Side-chain substitutions in an antibody Fv against a Lar family protein

The starting design was an antibody Fv set against a restriction alleviation protein of the Lar family, with its heavy chain at one loop of the target and both chains meeting at another. All structures and binding outcomes here were estimated by computation, and none has been measured. Numbering is sequential along each chain.

Target sequence: MKPMMNDDGLLECPFCGGISAYKDYCHHRSMHNVACGDCGCGTDEWLYEEGAVKSWNTRNGHLYTADDYKQDAVERANGL

Starting design: VH: EVQLVESGGVLVKPGGSLKLSCAASGFTFDKYEMSWVRQTPEKRLEWVATILDDGSYQYYTDDVKGRFTVSRDNARNNLFLQMSHLRSEDTGIYYCSRFKPHKGFDFWGRGTTLTVSS VL: DIQMTQSPTSLSVSVGETVTITCRISENVFGYLAWYQQKEGKSPQLLVYAASNLADGVPSRFSGSGSGTQYSLKINSLQSEDFGNYYCQHYFDYPFTFGGGTKVEIK

Backbone model:
Amino acid sequence: MKPMMNDDGLLECPFCGGISAYKDYCHHRSMHNVACGDCGCGTDEWLYEEGAVKSWNTRNGHLYTADDYKQDAVERANGL
Amino acid sequence: EVQLVESGGVLVKPGGSLKLSCAASGFTFDKYEMSWVRQTPEKRLEWVATILDDGSYQYYTDDVKGRFTVSRDNARNNLFLQMSHLRSEDTGIYYCSRFKPHKGFDFWGRGTTLTVSS
Amino acid sequence: DIQMTQSPTSLSVSVGETVTITCRISENVFGYLAWYQQKEGKSPQLLVYAASNLADGVPSRFSGSGSGTQYSLKINSLQSEDFGNYYCQHYFDYPFTFGGGTKVEIK
Repeated sequence: MKPMMNDDGLLECPFCGGISAYKDYCHHRSMHNVACGDCGCGTDEWLYEEGAVKSWNTRNGHLYTADDYKQDAVERANGL
Repeated sequence: EVQLVESGGVLVKPGGSLKLSCAASGFTFDKYEMSWVRQTPEKRLEWVATILDDGSYQYYTDDVKGRFTVSRDNARNNLFLQMSHLRSEDTGIYYCSRFKPHKGFDFWGRGTTLTVSS
Repeated sequence: DIQMTQSPTSLSVSVGETVTITCRISENVFGYLAWYQQKEGKSPQLLVYAASNLADGVPSRFSGSGSGTQYSLKINSLQSEDFGNYYCQHYFDYPFTFGGGTKVEIK
């Protein structure tokens, strides 16, 4: 039920389901976004990286954070 | 010494037009984003508009979109605010301010007063 | 729009007292928050940026703190030159918004 989060702290793409999302930066405009490495969809541009990450990681009004995935990290370390 | 000097504020009737100017000195003007912030008679501060350092992009508060245009002349160190369709709610002191994303509005001009009244 | 609720609306205090002004915000602004001082008849001046960094030339009796949705400005041992209006402001996302202000008066 909970979306997958990749090692960069970014959710699976809401359109294609891929886990290749990455943080991007436009040097000309000094703006940040998040984009899917598989299908190319992305957030609008934000003044700060935190805004871009929040925009990408919010699904159905719920913001997912690394805290939502702490138990997954514990299970991985224990071989589950 | 950093200075920002606004001018052009006057009494204007509703529906009127006006252009505000801001003369900048004492810093590298084309390295800063520039903004207009207004203060209402009730002392509330409202961000109005921001223009990028090279003038390539402008951002506006919703209340002024389609009525106000921010612009800059980097050769002459001037910032402008062209206003049209003025309303009584536009009454206030208009400050120009320089903006850096990591420091906010770190320097403000002395302001120019606009009154929109019948 | 991100709502900014500033308290108290006014304070009447004596020189040497310590004051705290609070800014509550409707959503996380990730520390992209500033405090301004405006003395009577003057323009606003930056005191604190990025929640806790003092602007150049600001006396060390001023400090900012907080994170997320709640931030504070503290004035230790208030001086007579510190009376005026104080405003919080976020610059996290457009539109930028300001708190309603706090008037600090000398008792």

Heavy-chain Tyr57 and Tyr59 met target Arg29. Light-chain Phe92, Asp93, Tyr94 and Phe96 lay along the target's Trp46–Leu47 loop segment and the following helix, where light-chain Phe30 and Tyr32 met target Glu50 and light-chain Glu27 formed a salt bridge with target Lys54. The backbones of heavy-chain Pro101 and light-chain Tyr91 hydrogen-bonded to target Tyr48. Each round was built on the incumbent, the best design so far, and compared with it.

In round 1, light-chain Phe30Leu/Asp93Asn was predicted to bind far more strongly and became the incumbent. Leu30 kept the contact with target Glu50 and added Lys54. Asn93 stayed against target Trp46 and gained hydrogen bonds to the backbone of Glu45 and Leu47, plausibly because an amide can donate where a carboxylate cannot. The light-chain Glu27 salt bridge disappeared, while heavy-chain Leu52, Ser56 and Tyr57 gained contacts around target His28 and Ser30. Neither substitution was tested alone.

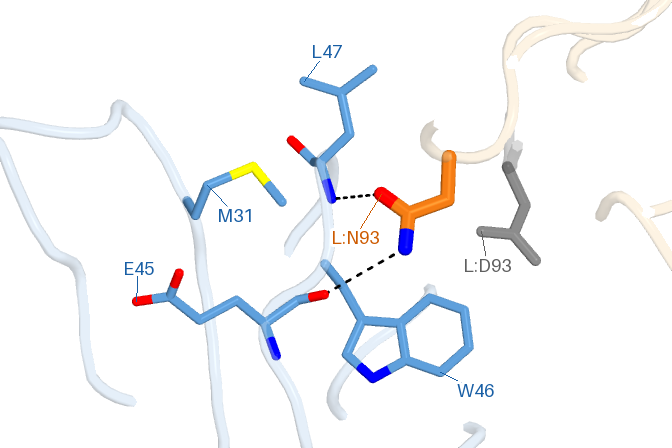
Light-chain Asp93Asn beside target Met31, Glu45, Trp46 and Leu47, with the old side chain gray, the new one orange and the target's residues blue. Here and below, any dashes link polar atoms that lie close in one sampled model; the description keeps to bonds found in a majority of the models.

In round 2, light-chain Phe92Thr/Phe96Met probably left the binder holding the target less tightly. Phe92 had rested against target Trp46 and Gly51, whereas threonine only grazed the loop. Met96 lost the contact with target Leu47, as did heavy-chain Phe99. The rings appeared to cover this nonpolar patch better than their replacements.

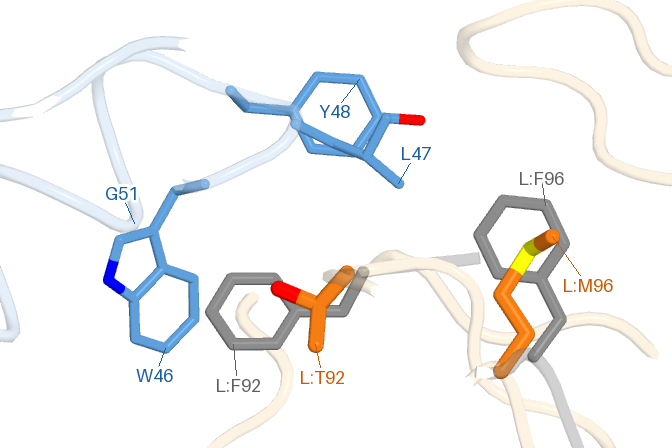
Light-chain Phe92Thr/Phe96Met with target Trp46, Leu47, Tyr48 and Gly51.

In round 3, the predicted affinity of heavy-chain Leu52Glu/Tyr57Ala fell sharply. These CDR-H2 residues had together covered target His28, Arg29 and Ser30. The variant could not be placed reliably on the target, so its contacts were unknown, though the loss of nonpolar bulk was a plausible cause.

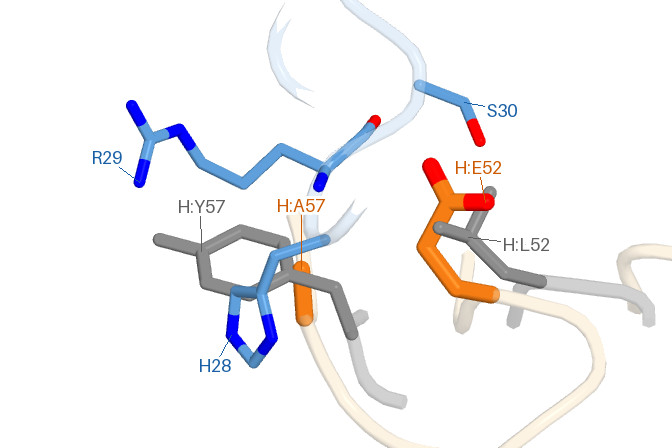
Heavy-chain Leu52Glu/Tyr57Ala with target His28, Arg29 and Ser30.

In round 4, heavy-chain Glu33Phe/Lys100Asp was computed to be beneficial for binding and was carried forward. Neither original residue had touched the target consistently. Phe33 now brushed target Ser30, Asp100 made no lasting contact, and heavy-chain His102 lost its contact with target Tyr48. These changes did not explain the gain.

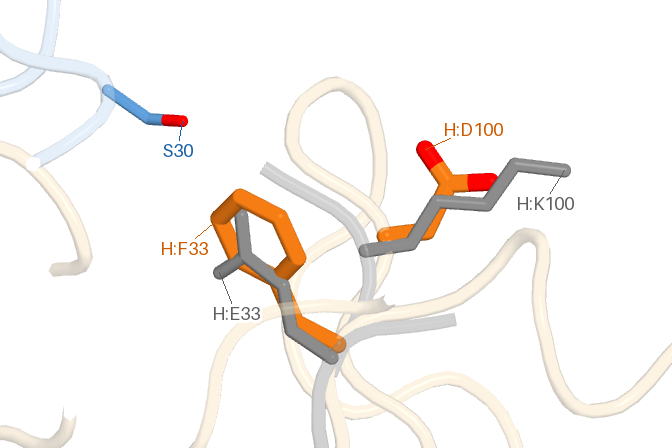
Heavy-chain Glu33Phe/Lys100Asp with target Ser30.

In round 5, following heavy-chain Tyr57His/light-chain Tyr91Met, modelled binding was greatly reduced. His57 still lay against target Arg29 but no longer against His28, suggesting that the smaller ring could not span both. Met91 kept the backbone hydrogen bond to target Tyr48, so the visible loss was at position 57, although either substitution could have contributed.

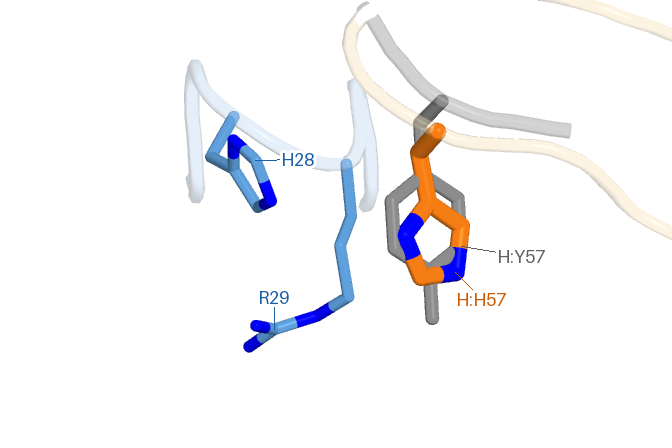
Heavy-chain Tyr57His with target His28 and Arg29.

In round 6, the heavy-chain Leu52Ser/Pro101Val variant was expected to show much weaker binding than the incumbent. Serine gave up leucine's contacts with target Arg29 and Ser30. Heavy-chain Ser56 also lost its hydrogen bond to the target His28 backbone, and heavy-chain Tyr59 left target Met31. Val101 kept the backbone bond to target Tyr48 and added packing there, so a loosened CDR-H2 seemed the likelier cause.

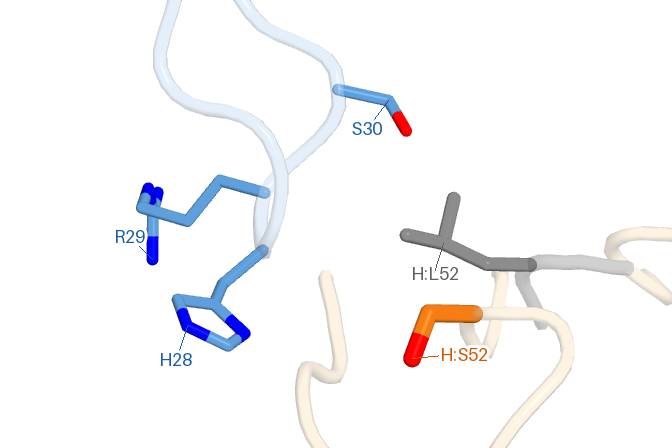
Heavy-chain Leu52Ser with target His28, Arg29 and Ser30.

In round 7, heavy-chain Lys31Glu/Pro101Lys was predicted to leave the binder gripping more tightly, and it became the incumbent. Position 31 had no stable target contact before or after. Lys101, in CDR-H3, preserved the backbone bond to target Tyr48 and lay against Leu47 and Tyr48, as lysine's long hydrocarbon stem allows. That packing may have helped, but its share was not isolated.

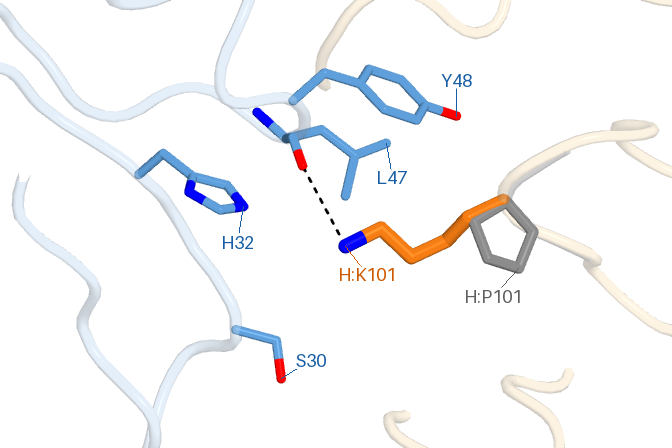
Heavy-chain Pro101Lys with target Ser30, His32, Leu47 and Tyr48.

In round 8, the computed affinity of heavy-chain Phe99Leu/light-chain Leu30Gln decreased steeply. Leu99 no longer reached target Leu47. Gln30 retained target Lys54 but lost Glu50, and light-chain Asn28 came away from Lys54. Coverage thus thinned at both the loop and the helix, which probably accounted for the drop.

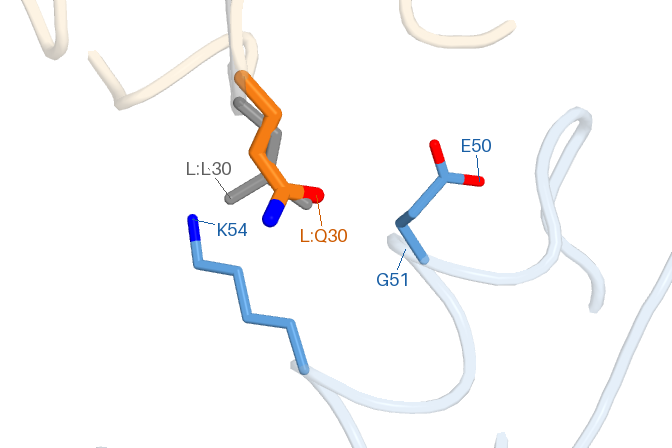
Light-chain Leu30Gln with target Glu50, Gly51 and Lys54.

In round 9, heavy-chain Asp30Ser/Phe105Leu was predicted to be roughly neutral for binding, and the incumbent stayed. Neither position engaged the target in either form, consistent with the similar result.

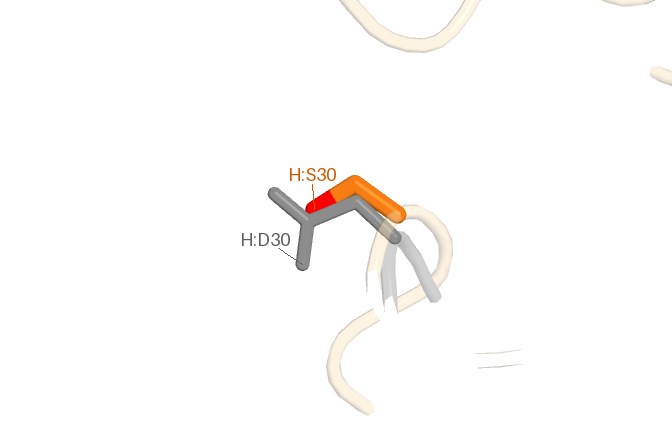
Heavy-chain Asp30Ser, with no target residue near enough to be drawn.

In round 10, following heavy-chain Tyr57Arg/light-chain Tyr91Leu, expected binding was much reduced. Like histidine, Arg57 kept target Arg29 and lost His28, and it also placed a positive charge beside another. Leu91 lost the backbone bond to target Tyr48 and only skimmed the loop. Heavy-chain Leu52 and Phe99 lost target Ser30 and Leu47 respectively, suggesting a wider disturbance.

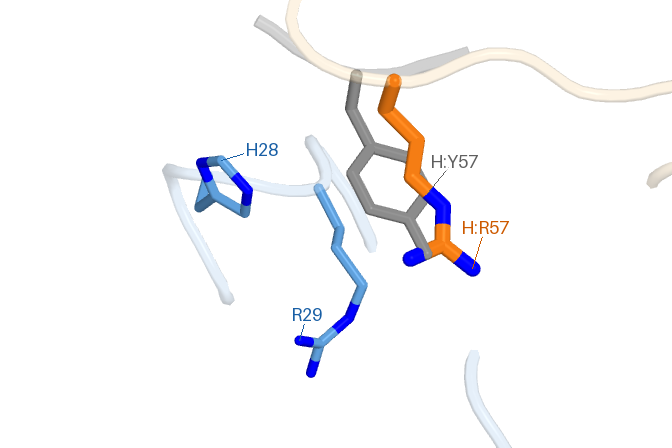
Heavy-chain Tyr57Arg with target His28 and Arg29.

In round 11, heavy-chain Lys101Gly/light-chain Val29Ile was expected to bind on par with the incumbent, which was retained. Glycine gave up lysine's packing against target Leu47 and Tyr48 but kept the backbone bond to Tyr48. Light-chain position 29 stayed out of steady contact. Unless isoleucine compensated indirectly, the lysine side chain was dispensable, which weakened the packing explanation for round 7.

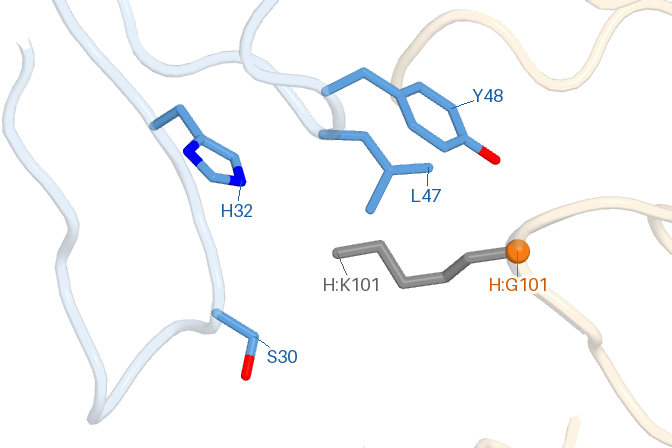
Heavy-chain Lys101Gly with target Ser30, His32, Leu47 and Tyr48.

In round 12, light-chain Tyr32Asp/Phe92Leu was predicted to leave the binder attached far less tightly. Tyr32 had lain against target Tyr48 and Glu50 and hydrogen-bonded to Glu50. Aspartate touched and bonded to Tyr48 only, and its charge may have been unwelcome near the glutamate. Leu92 kept target Trp46 but exchanged Gly51 for Tyr48. Light-chain Asn28 and Leu30 lost helix contacts, and heavy-chain Ser56 lost its bond to target His28.

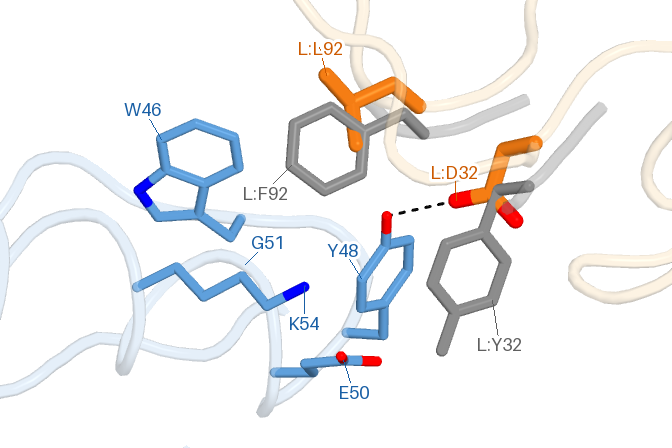
Light-chain Tyr32Asp/Phe92Leu with target Trp46, Tyr48, Glu50, Gly51 and Lys54.

In round 13, the modelled affinity of heavy-chain Lys101Glu/light-chain Phe96Leu decreased. Glu101 kept only the backbone bond to target Tyr48. Leu96 scarcely reached target Leu47, and heavy-chain Phe99 lost that contact. Because glycine had shed the same packing at position 101 without evident cost, the uncovering of Leu47 or the new negative charge seemed more likely to be responsible.

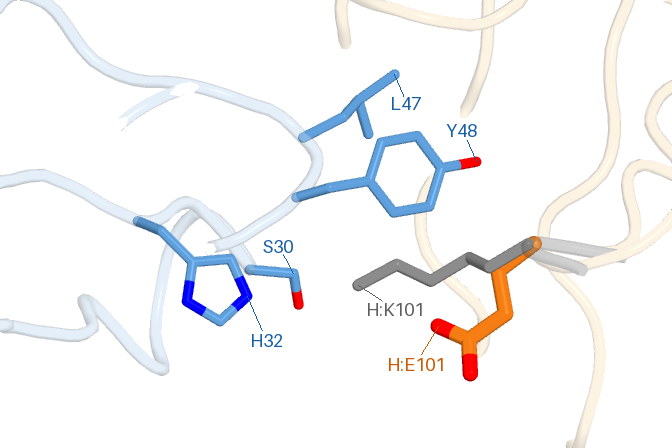
Heavy-chain Lys101Glu with target Ser30, His32, Leu47 and Tyr48.

In round 14, heavy-chain Tyr59Leu/light-chain Phe96Leu was computed to be strongly detrimental to binding. Tyr59 had hydrogen-bonded to the target Arg29 backbone and rested against Met31, and leucine, shorter and without a hydroxyl, did neither. Leu96 failed to hold target Leu47. The drop exceeded that of round 13, which shared Phe96Leu, suggesting that Tyr59 mattered in its own right.

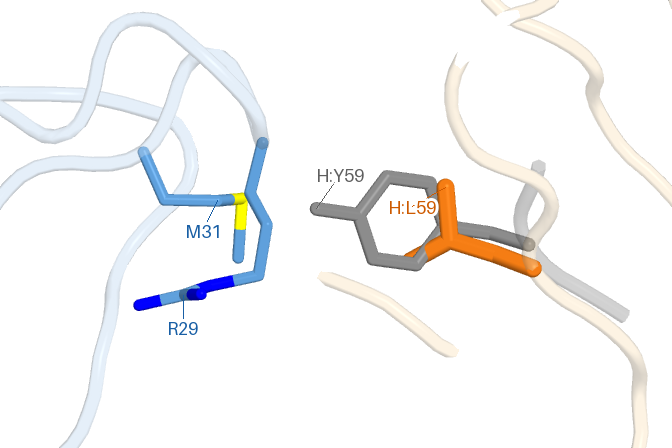
Heavy-chain Tyr59Leu with target Arg29 and Met31.

In round 15, following light-chain Leu30Thr/Tyr32Val, predicted binding was sharply reduced. Thr30 kept leucine's contacts with target Glu50 and Lys54. Val32 still touched target Tyr48 but lost both the packing and the hydrogen bond at Glu50. As in round 12, this pointed to the value of tyrosine's reach and hydroxyl.

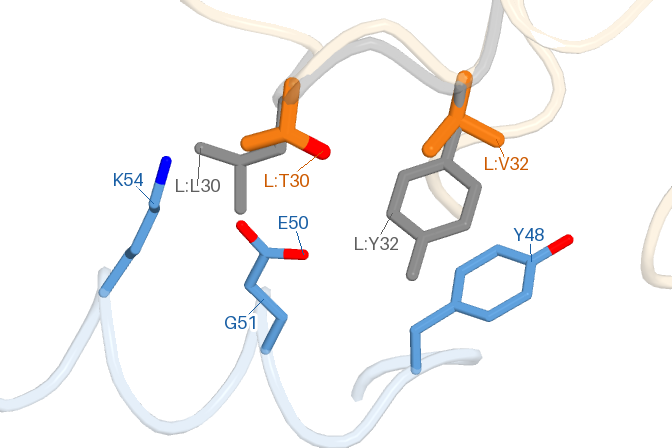
Light-chain Leu30Thr/Tyr32Val with target Tyr48, Glu50, Gly51 and Lys54.

In round 16, heavy-chain Lys101Val/light-chain Tyr94Lys was expected to show far weaker binding than the incumbent. Val101, like glycine, kept just the backbone bond to target Tyr48. Tyr94 had bridged target Met31 and Leu47, and lysine held neither. Replacing a ring with a charge between these nonpolar residues was probably the larger cost.

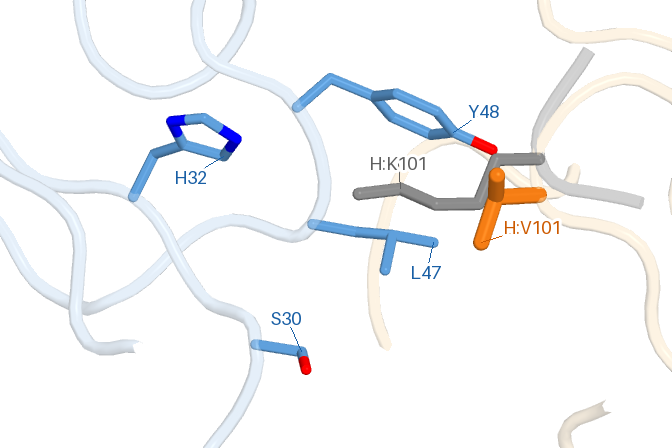
Heavy-chain Lys101Val with target Ser30, His32, Leu47 and Tyr48.

In round 17, heavy-chain Phe99Tyr/Lys101Gln probably left the binder holding on less tightly. Tyr99 traded contact with target Leu47 for a hydrogen bond to Tyr48, and light-chain Tyr91 gained packing against Tyr48. Gln101 kept the backbone bond but lost lysine's packing. The additions at Tyr48 apparently did not offset the losses around Leu47.

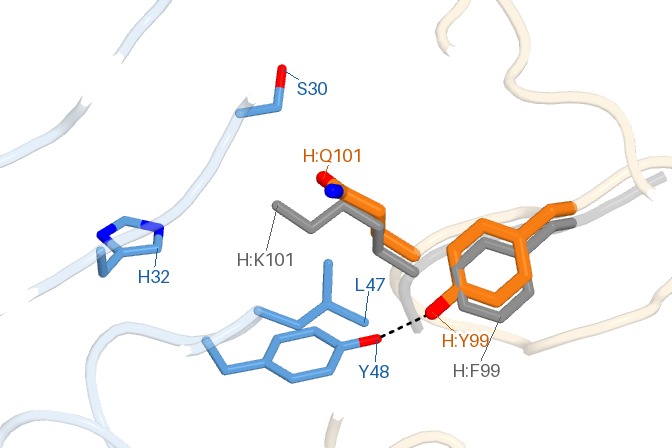
Heavy-chain Phe99Tyr/Lys101Gln with target Ser30, His32, Leu47 and Tyr48.

The best design overall was the incumbent from round 7, carrying heavy-chain Lys31Glu/Glu33Phe/Lys100Asp/Pro101Lys and light-chain Phe30Leu/Asp93Asn. It had a confidently modelled interface and was predicted to bind far better than the start.

Final design: VH: EVQLVESGGVLVKPGGSLKLSCAASGFTFDEYFMSWVRQTPEKRLEWVATILDDGSYQYYTDDVKGRFTVSRDNARNNLFLQMSHLRSEDTGIYYCSRFDKHKGFDFWGRGTTLTVSS VL: DIQMTQSPTSLSVSVGETVTITCRISENVLGYLAWYQQKEGKSPQLLVYAASNLADGVPSRFSGSGSGTQYSLKINSLQSEDFGNYYCQHYFNYPFTFGGGTKVEIK

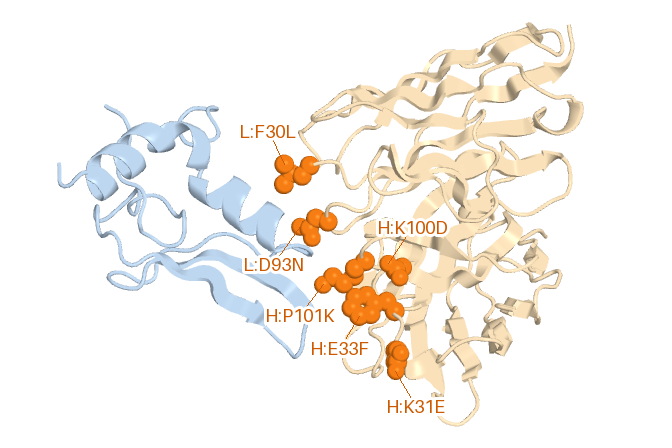
The whole final complex, with the target pale blue, the binder pale orange and side chains that differ from the start as orange spheres.

Although substitutions were always paired, the predictions favored a consistent pattern. Target Leu47 was best enclosed by aromatic rings at heavy-chain Phe99 and light-chain Tyr94 and Phe96, with light-chain Phe92 over target Trp46 and Gly51. The target's His28–Met31 stretch suited nonpolar heavy-chain Leu52, a ring spanning His28 and Arg29 at heavy-chain Tyr57, and a ring with a backbone-binding hydroxyl at heavy-chain Tyr59. The preferred designs also had a neutral amide at light-chain 93 for the target's Glu45 and Leu47 backbone, leucine at light-chain 30 against the helix, and light-chain Tyr32 bonding to target Glu50.

Target Tyr48 took backbone hydrogen bonds from light-chain 91, best left as tyrosine, and heavy-chain 101, where lysine or glycine served. The predictions argued against shrinking the interface rings, putting charges in their place, or trading nonpolar cover of target Leu47 for a hydrogen bond to Tyr48.